# Mutating an antibody against corrinoid adenosyltransferase

A lysine near the end of a helix sits at the heart of this site on corrinoid adenosyltransferase. The starting antibody Fv surrounds it with both chains, offering aromatic rings, backbone hydrogen bonds and a negative charge.

Target sequence: MRSIVYTRRGDKGETSLFGSRRVSKDSPRIEAYGSIDELNSCIGVAISFSTSEGVSTLLKKVQKLLFVAGADLATELAARGAGEKVPRIRKEDTRWLEKESDELLTKLPPLKNFILPGGGQSAANLQLARSVCRRAERRIVAVGRVEAINPELIPFINRLSTYLFNLARYSNFIEGRQEEAWKKD

Starting antibody: VH: EVQLVQSGAEVKKPGESLKISCKGSGYNFTNYPIGWVRQMPGKGLEWMGYIFTNQSDTRYSEKFKVQVTISADKSISTAYLQWSSLKASDTAMYYCARINHQNRVSWEMDVWGQGTLVTVSS VL: DIVMTQTPLSLSVTPGQPASISCRSSQSIGPLSLLPGLHWYLQKPGQSPQLLIYEFSRRASGVPDRFSGSGSGTDFTLKISRVEAEDVGVYYCMQEKKGTYTFGQGTKVEIK

Predicted complex (target, then binder):
Amino acid sequence: MRSIVYTRRGDKGETSLFGSRRVSKDSPRIEAYGSIDELNSCIGVAISFSTSEGVSTLLKKVQKLLFVAGADLATELAARGAGEKVPRIRKEDTRWLEKESDELLTKLPPLKNFILPGGGQSAANLQLARSVCRRAERRIVAVGRVEAINPELIPFINRLSTYLFNLARYSNFIEGRQEEAWKKD
Amino acid sequence: EVQLVQSGAEVKKPGESLKISCKGSGYNFTNYPIGWVRQMPGKGLEWMGYIFTNQSDTRYSEKFKVQVTISADKSISTAYLQWSSLKASDTAMYYCARINHQNRVSWEMDVWGQGTLVTVSS
Amino acid sequence: DIVMTQTPLSLSVTPGQPASISCRSSQSIGPLSLLPGLHWYLQKPGQSPQLLIYEFSRRASGVPDRFSGSGSGTDFTLKISRVEAEDVGVYYCMQEKKGTYTFGQGTKVEIK
């Protein structure tokens, strides 16, 4: 969205958010934003290993929504001017994830056991992305305890983790890979 | 050389049980679901259900959910369609088909069996 | 349940002329749910169905380029640019959504 320009102001452990207020780089909002950015990168890795154009298209839409979530989170609800125009996560975005998860589940055999995260490269990276997504959720919750945030962010990130799990299973299934169940020796 | 070979035609009376078979060859049977399709005389195609051949989990059309049982024996690469009590209205051609899901977001029936004619009459 | 309605139910075509078959779904089949699919099958007289078009517009292996599929939302079309004698049979659209399959009623194509 904005150009990233080198300045020495970051060298003191400070950074800027949308809405022009400087905050510490270790603030809860910056940690949550960084987790969203990391999650988006993990999904980019999963796309690079995908064998299905359809799965890649779904994941690219997720990446666009994560960009919106990042901008939403980085911009205080009270922001004015340019910050008022920042896109925000909507209830419809969460409903899209729910509908897609339901569709995926209809095309998968029921899970009868816990599964080990892994399989093909795309599925393995989607499981890693799911773990990063769960961490991002905890960090967004932490922000919400001390600052007002868009209330749609938490339902969205929560549903995304379920979606990534189901899509990882689906990626293994369409690649002809059997899921490895956890079993006690 | 992917093939699905179905069991032969059947003539039955109402109330009798029946199990027809569909044997896959030329591919890894457990990597593809098998679906069943009914075609009543002079009518169109109706999807009945399919089975995940490795796990033996099934999905049924609501119309057929209580009327038939779909099963598989992966050790002999064979899927089955079974009735516990046939009715005259079960007279039809029954096809099995392989569902191709490999590298797809949408699943099509790409290879079909030759069909099994089932006739149920007094 | 999704209902697939084909029109026409019967079509008589002079060889070399185009043919067009319409398939309409009772619910939208579109890109917002990328897992649904629409496929076309041909059942020649006395034969099993065979796949012609998958995923709306992709031709199956060995299918001539005179066959094309198109459409979105609720409206889909199969076109045959120049009908040949070997194209005789019943054409079915099939929707795949929510782990279920629904066929249209079929369109019988005959040569005049």
């Amino acid at each position: 969205m904005r150009s990233i320009v080198y300045t020495r102001r970051g060298d003191k452990g400070e950074t800027s958010l949308f809405g022009s207020r400087r905050v510490s780089k270790d603030s809860p909002r910056i940690e949550a934003y960084g987790s969203i950015d990391e999650l988006n990168s993990c999904i980019g890795v999963a796309i690079s290993f995908s064998t299905s154009e359809g799965v890649s298209t779904l994941l690219k839409k997720v990446q666009k929504l994560l960009f919106v979530a990042g901008a939403d989170l980085a911009t205080e609800l009270a922001a004015r001017g340019a910050g008022e125009k920042v896109p925000r996560i909507r209830k419809e975005d969460t409903r899209w994830l729910e509908k897609e998860s339901d569709e995926l589940l209809t095309k998968l055999p029921p899970l009868k056991n816990f599964i080990l995260p892994g399989g093909g490269q795309s599925a393995a990276n989607l499981q890693l992305a799911r773990s990063v997504c769960r961490r991002a959720e905890r960090r967004i919750v932490a922000v919400g305890r001390v600052e007002a945030i868009n209330p749609e962010l938490i339902p969205f990130i929560n549903r995304l983790s379920t979606y990534l799990f189901n899509l990882a299973r689906y990626s293994n299934f369409i690649e002809g890979r059997q899921e490895e169940a956890w079993k006690k020796d | 050389e992917v093939q699905l070979v179905q069991s032969g035609a059947e003539v039955k009376k109402p109330g009798e049980s029946l199990k027809i078979s569909c044997k896959g060859s030329g591919y890894n049977f457990t990597n593809y679901p098998i679906g069943w399709v009914r075609q009543m005389p002079g009518k169109g195609l109706e999807w009945m259900g399919y089975i995940f051949t490795n796990q033996s989990d099934t999905r049924y059309s609501e119309k057929f959910k209580v009327q038939v049982t779909i099963s598989a024996d992966k050790s002999i690469s064979t899927a089955y369609l079974q009735w516990s009590s046939l009715k005259a209205s079960d007279t039809a051609m029954y096809y099995c088909a392989r569902i191709n899901h490999q590298n797809r977001v949408s699943w099509e029936m790409d290879v079909w069996g030759q069909g099994t004619l089932v006739t149920v009459s007094s | 349940d999704i209902v697939m309605t084909q029109t026409p139910l019967s079509l008589s075509v002079t060889p070399g002329q185009p043919a067009s078959i319409s398939c309409r779904s009772s619910q939208s089949i579109g890109p917002l749910s990328l897992l649904p699919g629409l496929h076309w099958y041909l059942q020649k007289p006395g034969q099993s169905p065979q796949l012609l078009i998958y995923e709306f517009s992709r031709r199956a292996s060995g299918v001539p380029d005179r066959f094309s599929g198109s459409g979105s939302g609720t409206d889909f079309t199969l076109k045959i640019s120049r009908v040949e004698a070997e194209d005789v049979g019943v054409y079915y659209c099939m929707q795949e959504k929510k782990g279920t399959y629904t066929f249209g009623q079929g369109t019988k194509v005959e040569i005049k």

Nothing here is measured: the structures are predictions, and each mutation's effect is inferred from the computed interface. Antibody residues carry H: (heavy) or L: (light) and are numbered sequentially along each chain, while target residues have no prefix.

The central lysine is Lys107. H:Phe52 and H:Trp107 lie against it, and L:Glu96 pairs with its charge. Nearby, Pro109, Tyr170 and Phe173 offer hydrophobic surface. Each mutant is built on the incumbent, the best design so far, and compared with it.

## H:F52I

The predicted effect of H:F52I is strongly unfavorable for binding. In the incumbent, this CDR-H2 phenylalanine rests against Lys107, Leu108, Pro109 and Phe173. The mutant cannot be placed reliably on the target, so its contacts are unknown. Isoleucine is also hydrophobic, which suggests that the pocket needs the reach and flat face of a ring.

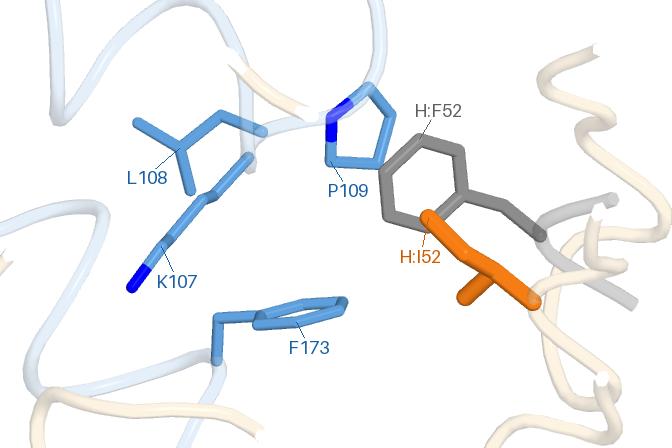
H:F52I beside Lys107, Leu108, Pro109 and Phe173, with the old side chain in gray, the new one in orange and target residues in blue. Throughout, dashed lines are the polar contacts of just the one model drawn; the description keeps to bonds found in a majority of the models.

## H:F52R/L:R58K

Due to H:F52R/L:R58K, the modelled interaction is severely undermined, and no dependable binding geometry emerges. One mutation puts a flexible, charged side chain in the ring's place near the positive Lys107. The other alters the CDR-L2 residue that forms a salt bridge with Glu53. Losing the ring is a plausible cause, but the two effects cannot be separated.

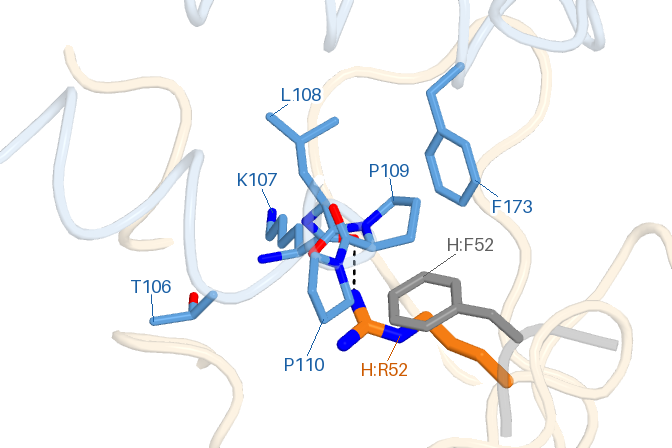
H:F52R with the target stretch from Thr106 to Pro110, and Phe173.

## H:T30N/H:R104I

Following H:T30N/H:R104I, the antibody is expected to bind far less tightly. H:Thr30 in CDR-H1 has no stable target contact, while H:Arg104 in CDR-H3 hydrogen-bonds to Tyr170 through its own backbone. The mutant's placement is too uncertain to interpret. A branched isoleucine might distort the loop, but the known contacts do not explain a loss this large.

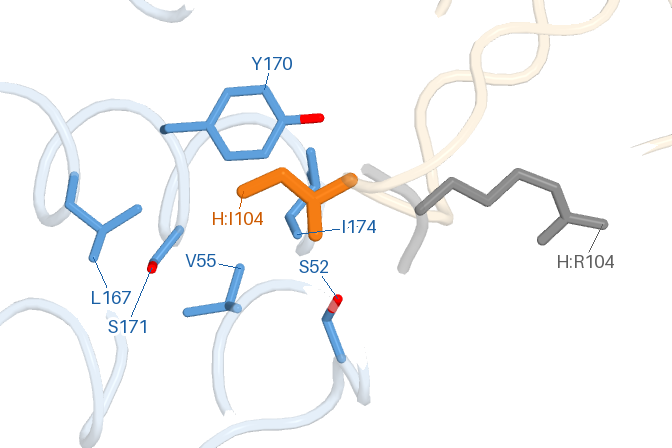
H:R104I, overlaid on the earlier design's pose, near Ser52, Val55, Tyr170 and Ile174.

## H:F52Y

Introducing H:F52Y increases the predicted affinity, and this mutant becomes the incumbent. Tyrosine keeps a ring against Pro109 and Phe173 and adds a hydrogen bond to the backbone of Lys107. That pairing probably suits a spot where hydrophobic surface adjoins accessible backbone.

The light chain adjusts too. L:Leu32 gains contact with Leu58, and L:Ser33 adds hydrogen bonds to Trp96 and Glu100, while L:Leu35 lets go of Glu103, Leu104 and Lys107.

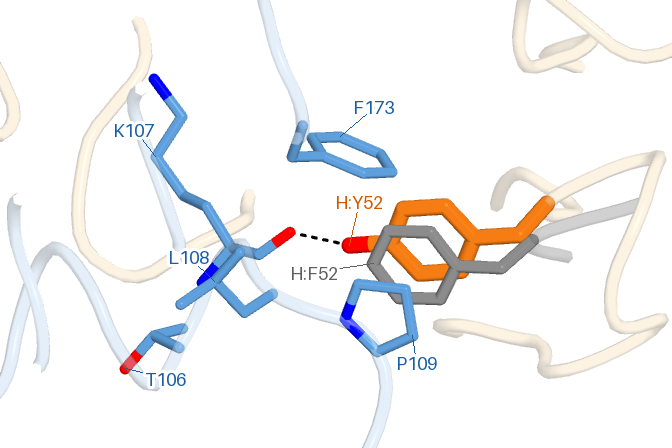
H:F52Y among Thr106, Lys107, Leu108, Pro109 and Phe173.

## H:H101I

The H:H101I mutant's engagement with the target is predicted to intensify, so the mutation is carried forward. The CDR-H3 histidine touches Phe173 and Ile174 and hydrogen-bonds to the Phe173 backbone. Isoleucine keeps only the packing against Phe173, so the contacts alone do not explain the gain. Perhaps a nonpolar side chain is cheaper to bury beside that ring than a histidine, which must shed water.

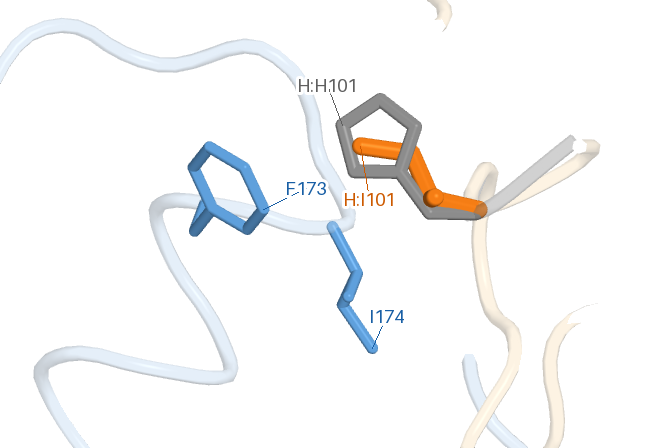
H:H101I next to Phe173 and Ile174.

## H:N31R/L:P36N

For H:N31R/L:P36N, the computed effect on binding is favorable, and both mutations join the incumbent. Neither old residue holds a steady contact in the preceding design. Now H:Arg31 in CDR-H1 grazes Gly176, and L:Asn36 in CDR-L1 brushes Glu103.

More happens next door: L:Leu35 moves from Gly54 and Leu58 back to Glu103 and Leu104, L:Leu34 picks up Thr57, and L:Ser33 loses its bond to Trp96. Removing a rigid proline may let this loop settle better, although neither mutation can be credited alone.

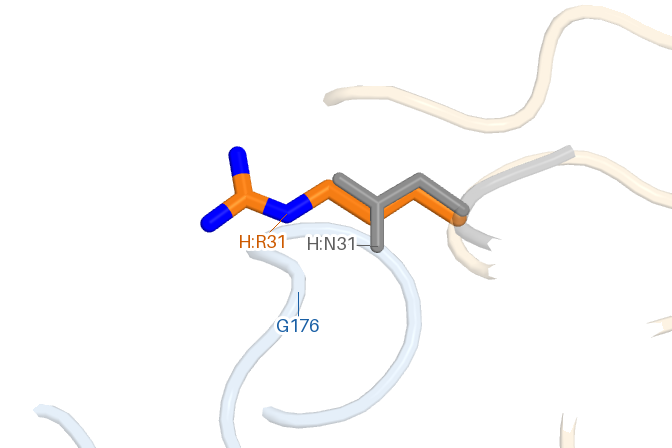
H:N31R with the target's Gly176.

## H:N103H

Due to H:N103H, the predicted interaction is undermined. This CDR-H3 asparagine nestles against Thr51 and Ser52. Its side chain hydrogen-bonds to Thr51, and its backbone bonds to Ser52 and Ile174. Histidine retains the Thr51 and Ile174 links and reaches Glu175, but gives up Ser52. The larger ring seems to fit this polar corner less well than a compact amide.

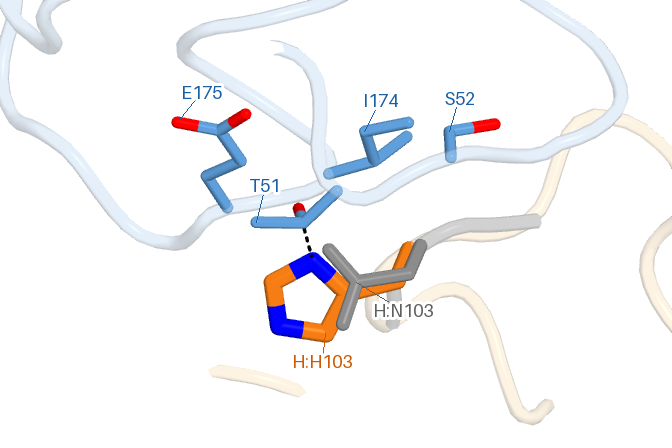
H:N103H with Thr51, Ser52, Ile174 and Glu175.

## H:Q55N/H:N103S

Following H:Q55N/H:N103S, binding is expected to be much weaker. Both side chains get shorter. In CDR-H2, H:Asn55 only skims the Pro109 that glutamine rests on, and H:Asp57 loses Pro110. H:Ser103 abandons the network with Thr51, Ser52 and Ile174 for faint contact with Glu53 and Gly54.

CDR-H3 appears to shift, as H:Arg104 trades its Tyr170 bond for a salt bridge with Glu53. The new contacts evidently do not make up for the old.

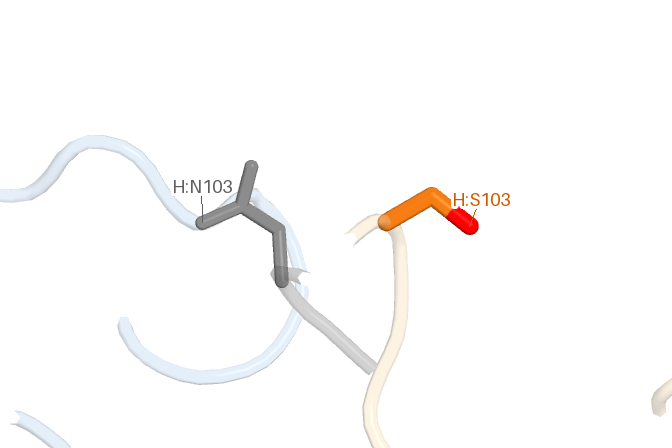
H:N103S, with the old binder overlaid on the new pose and no target residue close enough to draw.

## H:Q55N

Introducing H:Q55N alone decreases the predicted affinity. Again the contact with Pro109 thins and H:Asp57 loses Pro110, suggesting that glutamine's extra methylene helps seat CDR-H2 on these prolines. The loss is smaller than in the preceding double mutant, so H:N103S probably adds damage of its own there.

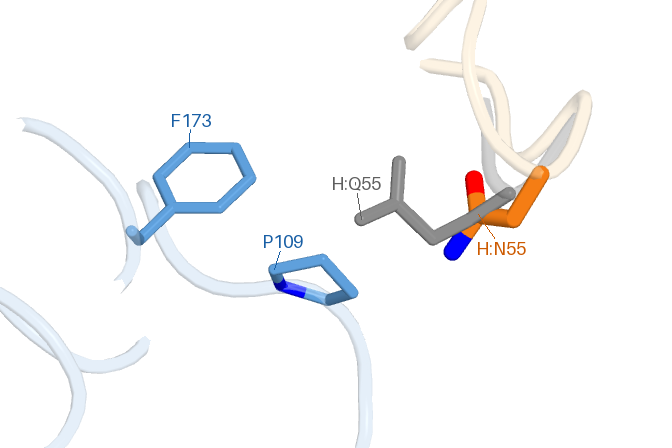
H:Q55N near Pro109 and Phe173.

## L:L35R

The L:L35R mutant's modelled engagement fades sharply. The CDR-L1 leucine lies against Glu103, Leu104 and Tyr170, with its backbone bonded to Lys107. Arginine keeps Glu103 and forms a salt bridge with Glu100, but loses the other contacts and approaches the like-charged Lys99.

L:Leu34 takes over the Leu104 and Lys107 contacts, and L:Ser33 loses its bond to Glu100. Despite the acidic neighbors, this spot seems to call for a hydrophobic side chain.

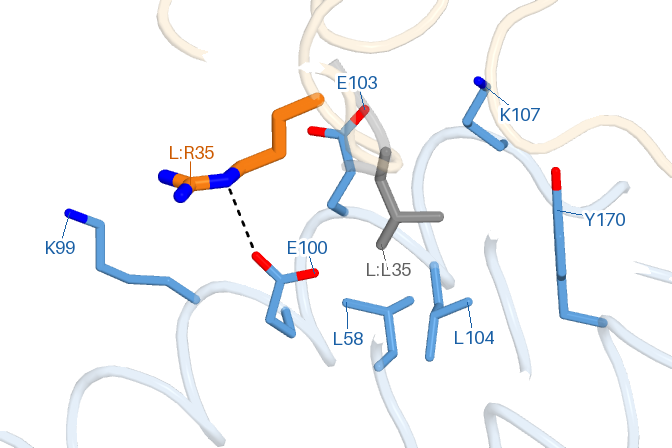
L:L35R amid Lys99, Glu100, Glu103, Leu104, Lys107 and Tyr170.

## L:L32E

The predicted effect of L:L32E is neutral for binding, and the incumbent stays. This CDR-L1 leucine bonds to Trp96 through its backbone. Glutamate makes only glancing contact with Lys61 and Trp96, with no salt bridge, while L:Leu34 gains Leu58. The side chain here appears to contribute little.

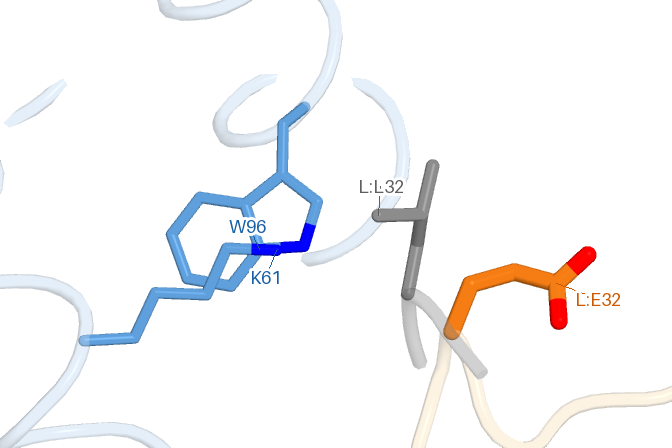
L:L32E beside Lys61 and Trp96.

## H:I101H/H:N103D

Due to H:I101H/H:N103D, the computed interaction is weakened. The restored histidine touches Phe173 and Ile174 without its earlier hydrogen bond. Aspartate loses the asparagine's network and just reaches Glu53, and H:Arg104 loses Tyr170, although H:Arg31 gains contacts with Ile174 and Glu175.

Aspartate matches asparagine in size but swaps a hydrogen-bond donor for a negative charge, which may be unwelcome here. This mutant also reverses an earlier gain, so either mutation could contribute.

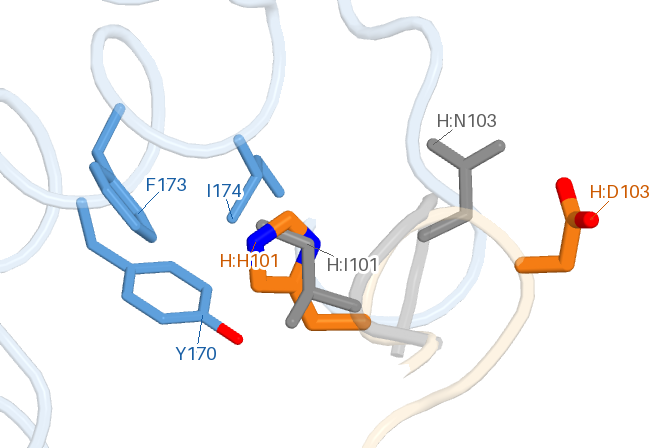
H:I101H/H:N103D near Tyr170, Phe173 and Ile174, with the old binder overlaid on the new pose.

## H:P33L/H:Q55N

Following H:P33L/H:Q55N, the antibody is expected to bind about as tightly as the incumbent, which keeps its place. Neither proline nor leucine at this CDR-H1 position holds a target contact. H:Asn55 leaves Pro109 for a light touch on Phe173. H:Tyr52 also leaves Pro109 and moves its hydrogen bond from the Lys107 backbone to that of Phe173, while H:Arg31 engages Ile174 and Glu175.

Since H:Q55N alone is unfavorable, H:P33L seems to compensate indirectly, perhaps by repositioning the loops.

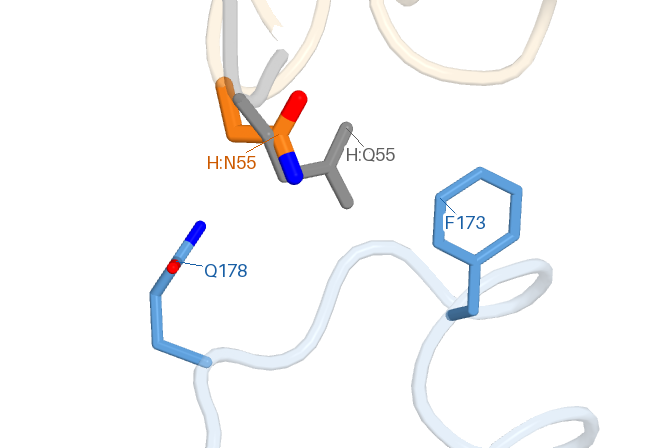
H:Q55N with Phe173 and Gln178, the old binder overlaid on the new pose.

## L:I29L

Introducing L:I29L leaves the predicted affinity essentially unchanged, and the mutation is not kept. Neither isomer makes lasting contact with the target from this CDR-L1 position. Nearby L:Leu34 gains Leu58, with no evident benefit.

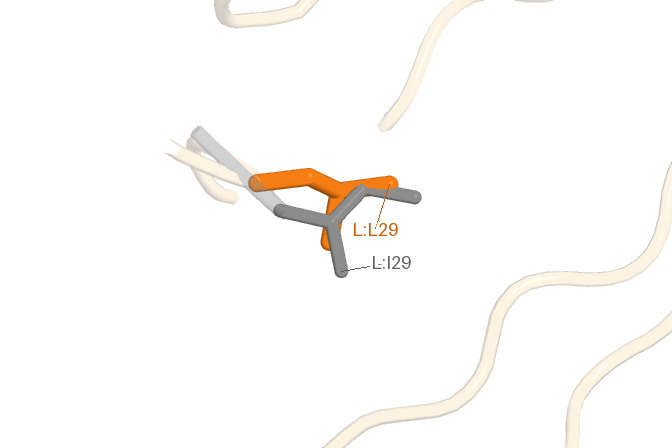
L:I29L, with no target residue near enough to show.

## L:S33T

The L:S33T mutant's engagement is predicted to remain steady, so the incumbent stands. Serine and threonine both hydrogen-bond to Glu100 from CDR-L1, and L:Leu35 now touches that glutamate too. The shared hydroxyl probably does the work, with room left for an extra methyl group.

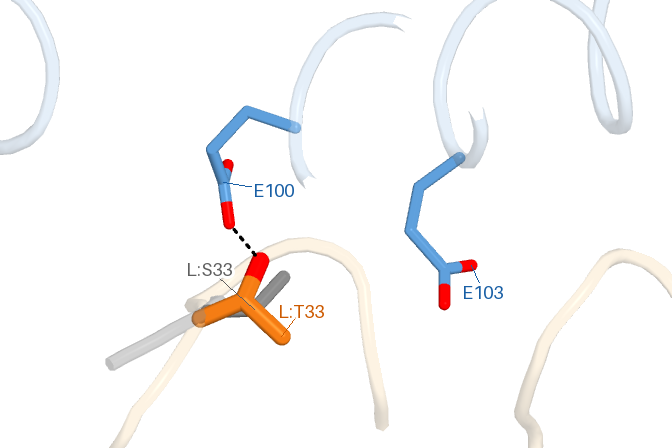
L:S33T beside Glu100 and Glu103.

## The design with H:N31R/H:F52Y/H:H101I/L:P36N

The best design overall carries H:N31R/H:F52Y/H:H101I/L:P36N. It is predicted to bind far better than the starting antibody, though confidence in its modelled interface is only moderate.

Final antibody: VH: EVQLVQSGAEVKKPGESLKISCKGSGYNFTRYPIGWVRQMPGKGLEWMGYIYTNQSDTRYSEKFKVQVTISADKSISTAYLQWSSLKASDTAMYYCARINIQNRVSWEMDVWGQGTLVTVSS VL: DIVMTQTPLSLSVTPGQPASISCRSSQSIGPLSLLNGLHWYLQKPGQSPQLLIYEFSRRASGVPDRFSGSGSGTDFTLKISRVEAEDVGVYYCMQEKKGTYTFGQGTKVEIK

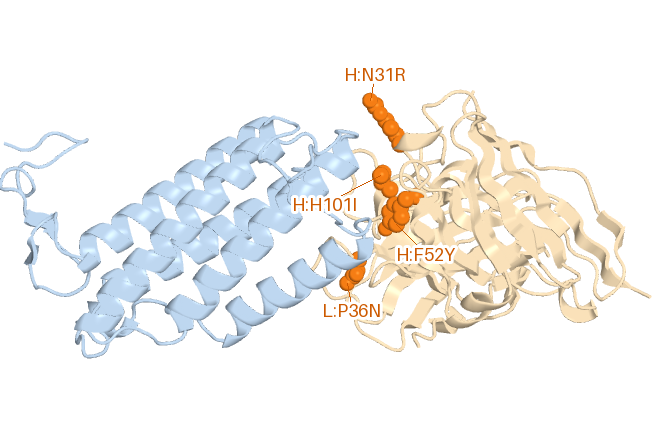
The whole final complex, with the target in pale blue, the antibody in pale orange and side chains that differ from the start as orange spheres.

## What this target wants

The predictions favor aromatic rings around Lys107 and Phe173. Tyrosine does best among the residues tried at H:52, where it combines packing with a bond to the target's backbone. H:Trp107 and the salt bridges from L:Glu96 to Lys107 and L:Arg58 to Glu53 appear in both the starting and final designs, though none is tested alone.

Elsewhere, they favor hydrophobic isoleucine at H:101 against Phe173, and leucine at L:35 against Leu104 and Tyr170. A compact neutral amide suits H:103 beside Thr51 and Ser52, and glutamine's reach suits H:55 at Pro109. H:Arg31 and L:Asn36 are supported as a pair. Either small hydroxyl side chain serves at L:33, and L:29 and L:32 tolerate the substitutions tried.

The predictions argue against removing the ring at H:52, putting arginine at L:35, replacing H:Asn103, shortening H:Gln55 on its own, or combining H:T30N with H:R104I. In these models, a new salt bridge does not repay the loss of well-fitted packing and hydrogen bonds.